Designing a minibinder against prefoldin subunit 6

The target is probable prefoldin subunit 6 from Cellia. Its binding site combines β-strands, which offer backbone hydrogen bonds and a hydrophobic face, with neighbouring helices that carry charged side chains.

Target sequence: MDKEVAVVQRKLEAELKNFQDSYREYTKLAQTQQQLDGQYFENKSILEELQMLKPTNTVYKLYGPVLVKQDLEESKQNVGKRIEYISKELKRCAENINQLEQKQDKHRANLQKLQQQYQSQKAMAK

Starting binder, 65 residues: SGVLTSEEQVNRILPRAIREARRRLRAAGAEDASPRAKRPLLRRVFREMARAQGIHAAFIDRQDF

The predicted pose of the binder on its target:
Amino acid sequence: MDKEVAVVQRKLEAELKNFQDSYREYTKLAQTQQQLDGQYFENKSILEELQMLKPTNTVYKLYGPVLVKQDLEESKQNVGKRIEYISKELKRCAENINQLEQKQDKHRANLQKLQQQYQSQKAMAK
Amino acid sequence: SGVLTSEEQVNRILPRAIREARRRLRAAGAEDASPRAKRPLLRRVFREMARAQGIHAAFIDRQDF
């Protein structure tokens, strides 16, 4: 009786740890996604501004406290490449988040099952 | 003479744009916002001030590109 309760309790503790580890990983991915979304939006805004410039207009990059002139077409290309990179990273991040959500659903279901077993075993050990 | 290059002109504008952006953030109660949250405002203020002097320019933040 007491050995059976201890077995279920140990399984409960292991599953809770697995859920906590998965939640920490999910939190890191969510933070990364938020950072990437911010970078994506900022670079999209910069590219839109660059696309509105005429060939005779100028682009500057901030190096410390100083603005240095940049080539307009090269700047468009570099920002465009950065947007493309961030978009690929966002897609990968979303795929990883979806996989973790499925894993967390499995852990949650297992925890519910083990909690029911624990209560049942505890009642029988009276 | 006082004919400045475009680069010299924008570098004289930048400190003023920073001060004006800080003034707008203070008025909105947002002085404690992160640098990333503040940069869109600085770019907009810089663009407004440059356009007021006949300069059609943009700048790209060195970091995070």

The starting binder pairs its strand with target T58, Y60 and L62. Its first helix rests on target Y60 and L67, and its second presents arginines to target E42 and E49. All structures and binding outcomes here are computed, not measured. Each candidate carries edits to the parent, the best binder so far.

The first candidate is R36→E + F59→R + R62→K. In the parent, R36 on the second helix touches target G38, F59 on the strand covers target Y60, L62 and L67, and R62 in the following loop meets target K61, L62 and Y63. This variant is predicted to bind less avidly than the parent. It has no reliable bound structure, so the cause is uncertain, although a charge at position 59 seems ill suited to that hydrophobic patch.

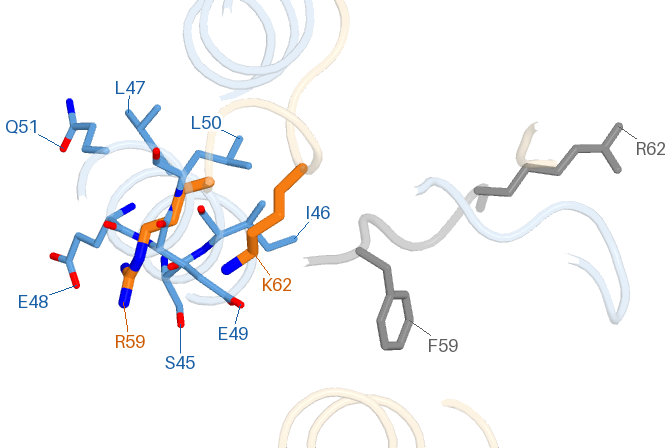
F59→R and R62→K overlaid on the parent's pose near target I46, E49 and L50, with old side chains gray, new ones orange and target residues blue. In every panel, a dashed line is a polar contact in that particular model; some don't hold up in repeat predictions, and the text doesn't count them.

H56→Y + I60→G alters the strand. H56 pairs with the backbone of target T58, while I60 pairs with target Y60 and L62 and lies against target V59 and K61. We'd expect binding to be weaker than the parent's. Again the binder cannot be placed with confidence. Glycine may make the strand too flexible, but its effect is not separated from the tyrosine's.

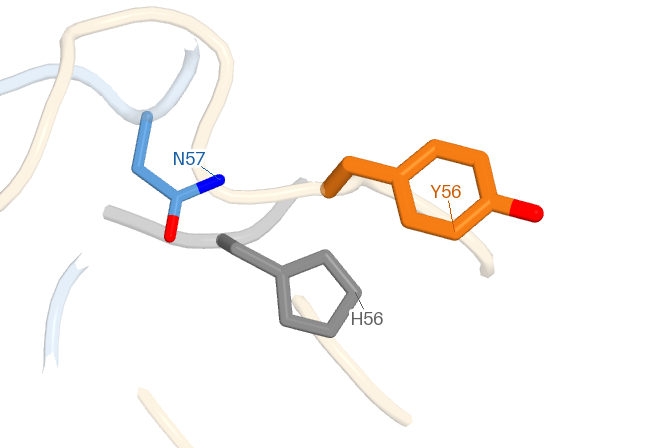
H56→Y overlaid on the parent's pose beside target N57.

V10→I adds a methyl group to a first-helix residue that sits against target Y60 and L67. With this edit, binding is expected to decrease relative to the parent. No dependable pose emerges to show why, but sensitivity to so small a change suggests a closely fitted position.

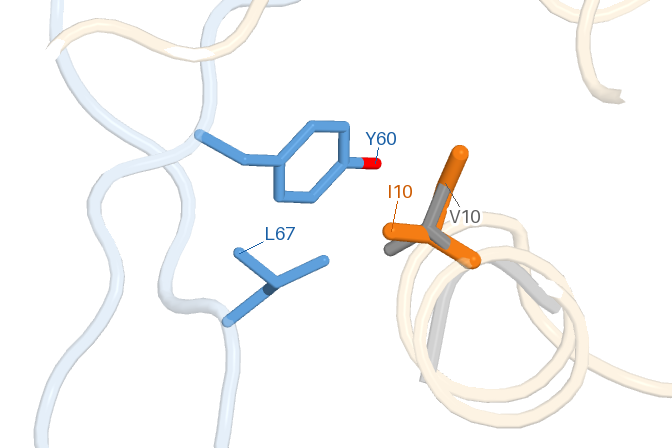
V10→I with target Y60 and L67.

In R36→S + P40→M + R62→D, the old R36 touches target G38, P40 in the second helix has no steady partner, and R62 lies along target K61, L62 and Y63. As a result of these edits, predicted affinity increases greatly, and the candidate becomes the parent. S36 hydrogen-bonds to target E42, M40 settles on target F41 and E42, and D62 forms a salt bridge with target K61. Removing a helical proline and pairing opposite charges could both help, though no single edit can take the credit.

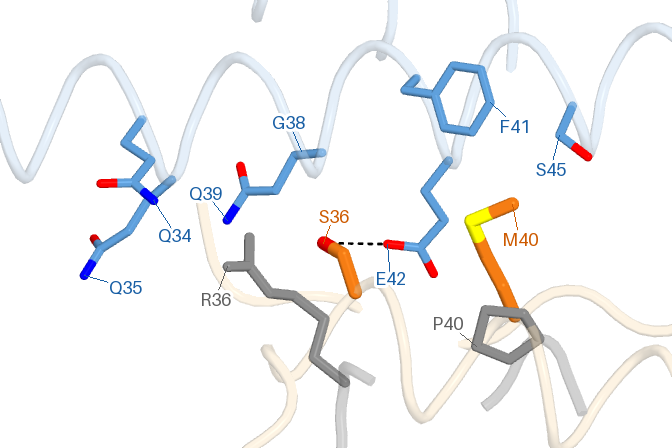
R36→S and P40→M with target G38, F41 and E42.

E7→V + S36→H replaces a first-helix glutamate resting on target Y60 and the serine bonded to target E42. Modelled against the target, this variant shows a loss in affinity. V7 only grazes target Y60 and L67, and H36 touches target G38 and E42 without the hydrogen bond. Either loss could be responsible.

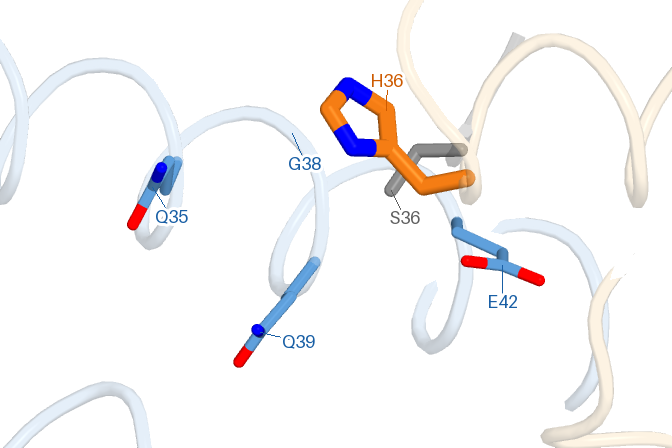
S36→H with target Q35, G38, Q39 and E42.

Next is F59→V + I60→V + D62→N. F59 covers target Y60 and L67, I60 pairs with the target strand beside K61, and D62 bridges to that lysine. The predicted hold on the target is neither tighter nor looser, so the parent stays. V59 keeps only target L67 and N62 loses the bridge, while V60 gives up pairing with target L62 but adds contacts with I46, L50 and V59 of the target. The new packing may offset the losses.

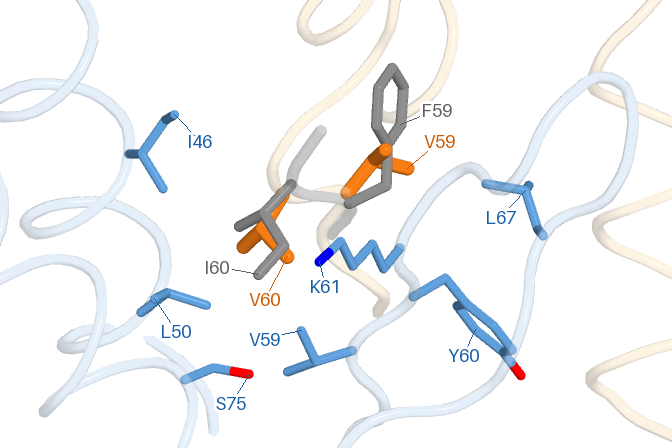
F59→V and I60→V with target I46, L50, V59, Y60, K61 and L67.

V10→R + A58→V + D62→A changes the valine on target Y60 and L67, a strand alanine against target E49, and the aspartate paired with target K61. This variant is predicted to bind far less avidly than the parent. V58 keeps its backbone bonds and reaches target L53, but R10 loses target Y60 and A62 has no steady contact. Binder E7, N11 and L14 also lose packing, which suggests that the first helix is displaced.

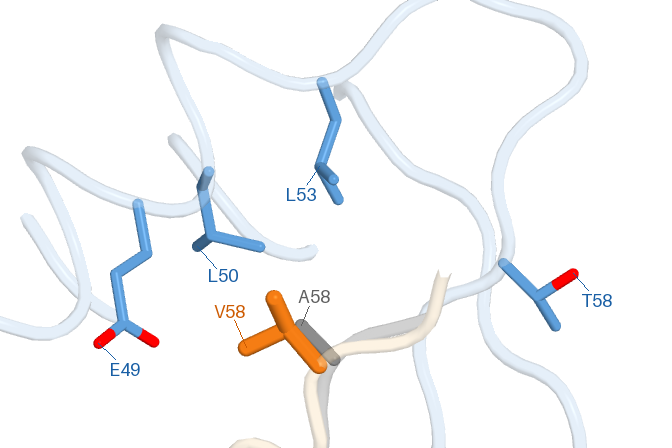
A58→V with target E49, L50, L53 and T58.

F46→L shrinks a second-helix side chain that leans on target L67. We'd expect binding to be stronger than the parent's, and the edit is carried forward. L46 itself scarcely reaches target L67, but binder L14 gains contacts with target L62, P65 and V66. The smaller residue may let the first helix seat more closely, so that the benefit appears at another position.

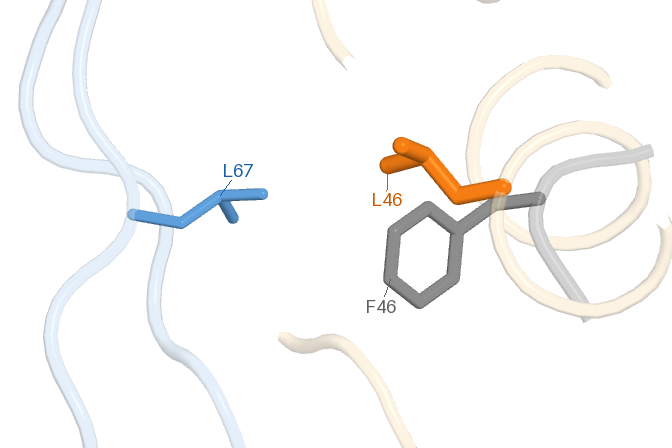
F46→L with target L67.

In V10→M + A58→L + Q63→M, the parent's V10 touches target Y60 and L67, A58 touches target L53, and the loop backbone at Q63 bonds to target R82. Once these edits are made, binding is expected to decrease sharply. M63 keeps that bond and L58 adds target E49 and L50, but M10 loses target L67. Larger side chains at 10 and 58 may crowd the interface, even where they add contacts.

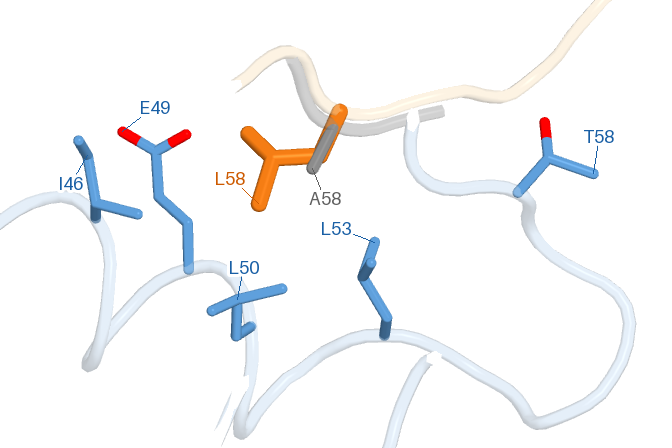
A58→L with target I46, E49, L50, L53 and T58.

R43→I removes a second-helix arginine that forms a salt bridge with target E42 and lies against target I46. As a result, predicted affinity decreases. I43 touches target L62 instead, and binder S36 loses its hydrogen bond to target E42. New contacts elsewhere, including a bridge from binder R51 to target E49, apparently do not make up for this.

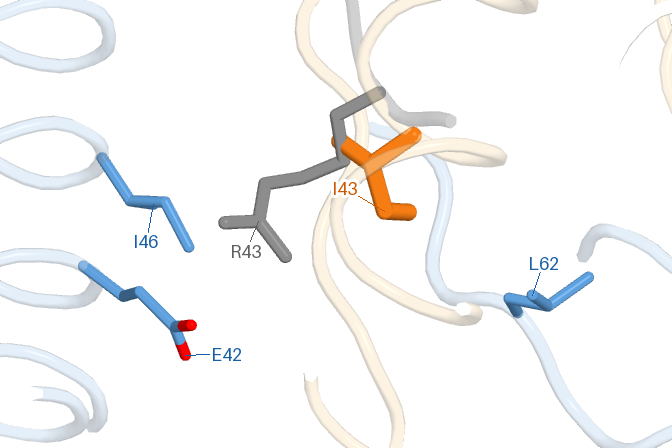
R43→I with target E42, I46 and L62.

D62→E + D64→R edits two loop aspartates, both salt-bridged to target K61. Modelled against the target, this variant shows essentially no change in affinity, and the parent is retained. E62 still touches target K61 without bridging to it, and R64 finds no steady partner. These bridges may be worth little, as is common for ion pairs exposed to water.

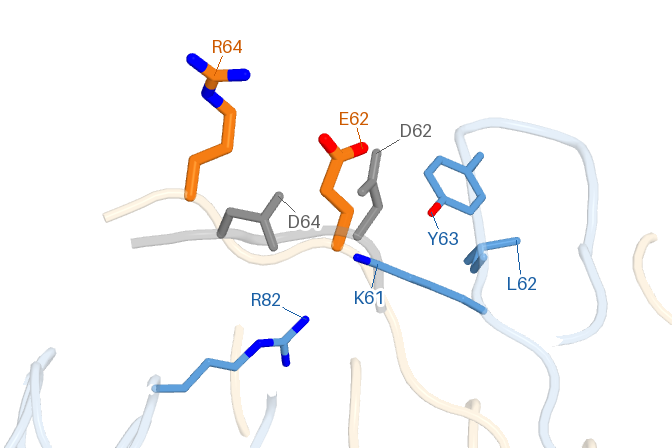
D62→E and D64→R with target K61, L62, Y63 and R82.

In N11→Q + S34→G + Q63→D, the old N11 on the first helix bonds to the backbone of target L67, loop residue S34 has no steady contact, and Q63 bonds to target R82. The predicted hold on the target is looser. Q11 preserves its bond, but D63 does not, and binder E7 loses hydrogen bonds to target Y60 and K69. The longer amide at 11 may nudge the helix, though the other edits could also contribute.

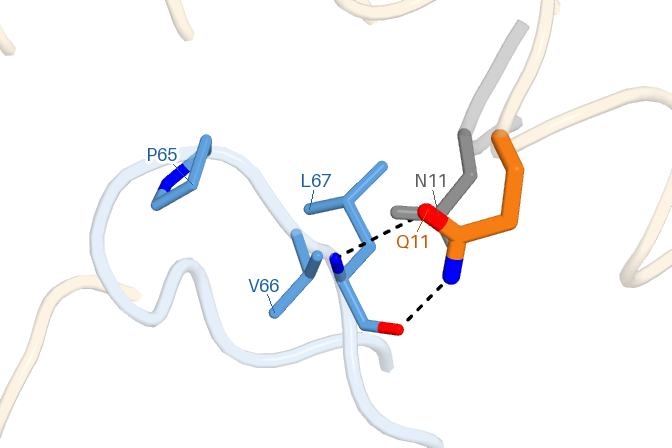
N11→Q with target P65, V66 and L67.

D61→I + Q63→E changes two loop residues whose backbones bond to target R82. D61 also forms a salt bridge with that arginine and sits near the like charge of target E42. This variant is predicted to bind more avidly than the parent, which it replaces. I61 rests on target L62, E63 bonds to the backbone of target G64, and binder D62 takes over the bridge to target R82. Binder R43 moves from target E42 to S45 and E49. Trading charge repulsion for hydrophobic contact is a plausible part of the gain.

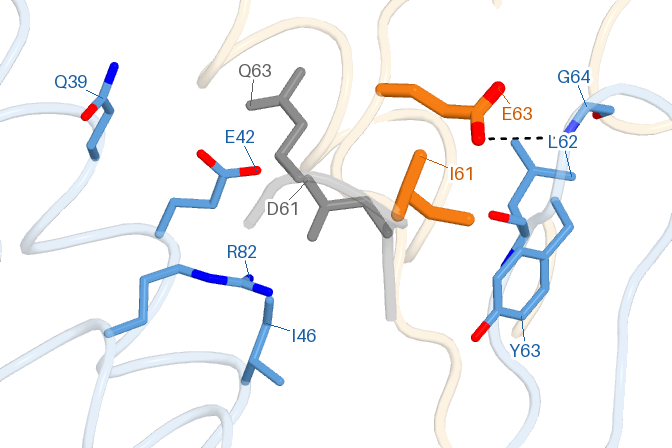
D61→I and Q63→E with target E42, L62, G64 and R82.

R43→F + A58→T + D62→Q follows. R43 now engages target S45, I46 and E49, A58 touches target L53, and D62 bridges target K61 and R82. We'd expect binding to be weaker than the parent's. F43 lies against target E49, binder T58 hydrogen-bonds to that glutamate, and Q62 bonds to target N43. These neutral contacts probably do not replace the lost salt bridges.

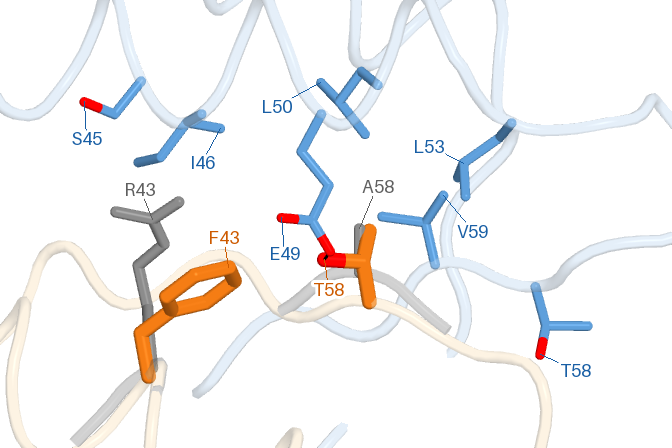
R43→F and A58→T with target S45, I46, E49 and L53.

V10→M + S36→N + E63→Y replaces the valine on target Y60 and L67, the serine bonded to target E42, and the glutamate bonded to target G64. With these edits, binding is expected to decrease relative to the parent. M10 again loses target L67, N36 bonds to the backbone of target G38 instead, and binder Y63 merely brushes target L62. Position 10 is a likely contributor, given its other variants.

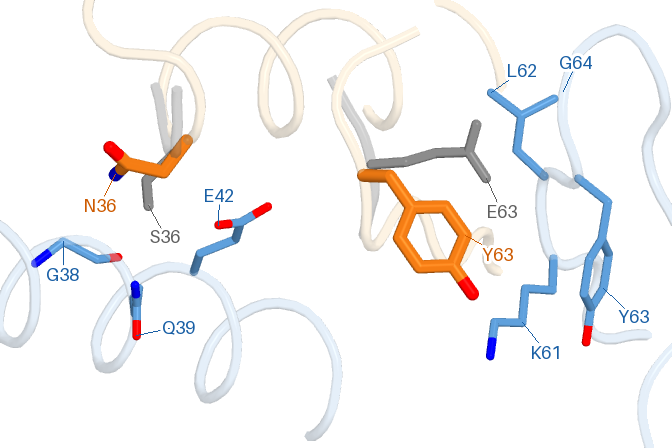
S36→N and E63→Y with target G38, E42, L62 and G64.

S6→E + I13→L + I18→K lies in the first helix, where S6 skims target Y60 and neither isoleucine has a steady target contact. After these edits, predicted affinity holds, and the parent stays. E6 hydrogen-bonds to target T58 and Y60, while L13 and K18 make little or no contact. Binder E7 loses its backbone bond to target Y60, perhaps cancelling the gain.

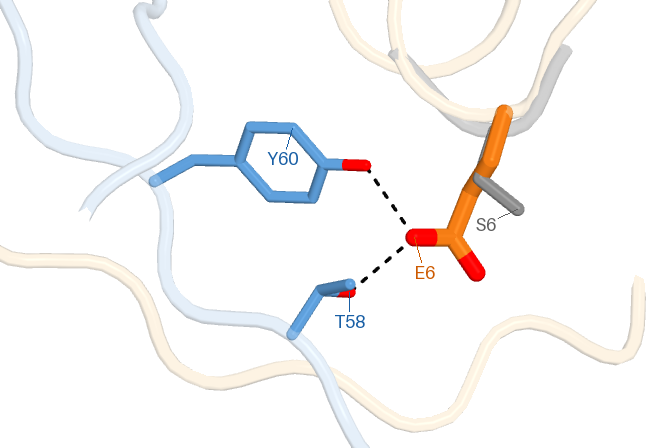
S6→E with target T58 and Y60.

N11→M removes the amide that touches target L67 and bonds to its backbone. Modelled against the target, this variant shows about the same affinity and is not kept. M11 lies against target V66 and L67, so hydrophobic contact may compensate for hydrogen bonds lost here and at binder E7.

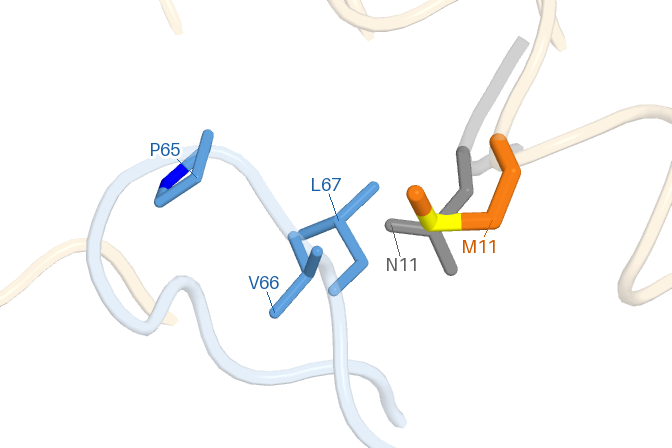
N11→M with target P65, V66 and L67.

In G2→P + S6→E + I61→V, the parent's G2 has no steady contact, S6 skims target Y60, and I61 rests on target L62. The predicted hold is neither tighter nor looser, leaving the parent in place. P2 stays free and V61 keeps target L62. E6 again bonds to target T58 and Y60 as binder E7 loses hydrogen bonds, apparently an even exchange.

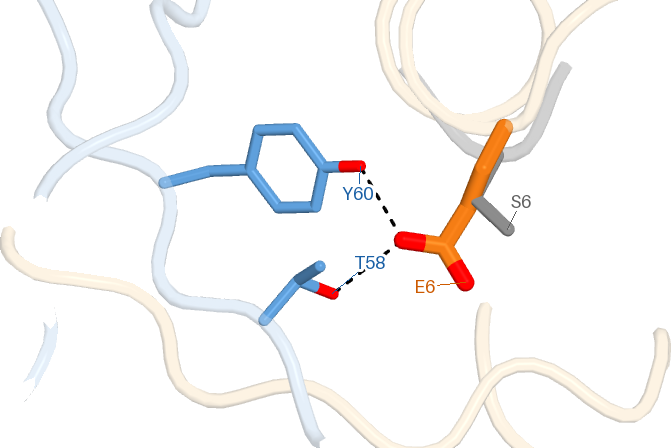
S6→E beside target T58 and Y60.

E63→Q removes the charge from the side chain bonded to the backbone of target G64. This variant is predicted to bind about as well as the parent, which is retained. Q63 keeps the bond and touches target L62 and G64, suggesting that the charge is dispensable.

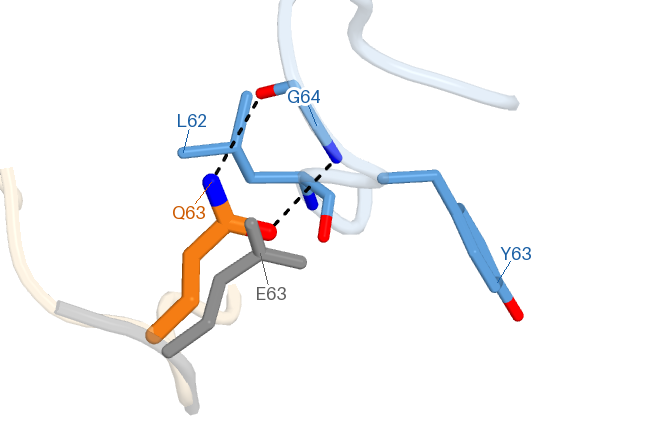
E63→Q with target L62, Y63 and G64.

The best design overall carries R36→S + P40→M + F46→L + D61→I + R62→D + Q63→E. It is predicted to bind far more strongly than the start, with a confidently modelled interface.

Final sequence: SGVLTSEEQVNRILPRAIREARRRLRAAGAEDASPSAKRMLLRRVLREMARAQGIHAAFIIDEDF

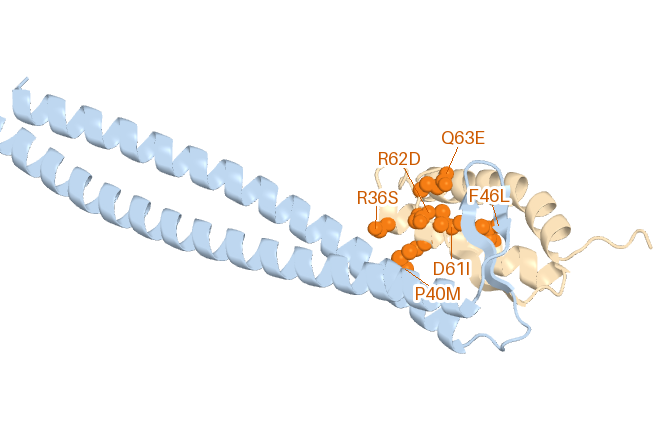
The final complex, with the target pale blue, the binder pale orange and side chains that differ from the start as orange spheres.

Against this target, the predictions favor a binder strand whose positions 58 and 60 pair with the backbone of target T58, Y60 and L62, together with hydrophobic cover for target Y60 and L67 from binder positions 10, 14 and 59. Valine is preferred at 10, where even isoleucine lowers predicted binding. Alanine is the safest choice at 58, although larger residues appear only alongside other edits. Valines at 59 and 60 are tolerated in combination, position 11 accepts asparagine or methionine, and leucine is favored over phenylalanine at 46.

Along the target's acidic helix, the predictions favor binder arginines at 39, 43 and 47 facing target E42 and E49, with serine at 36 and methionine at 40. In the binder's loop, they favor an aliphatic residue at 61, aspartate at 62, though its salt bridge to target K61 seems replaceable, and glutamate or glutamine at 63. They weigh against enlarging position 10 or making 43 hydrophobic and, less certainly, against arginine at 59, glycine at 60 and an acidic side chain close to target E42.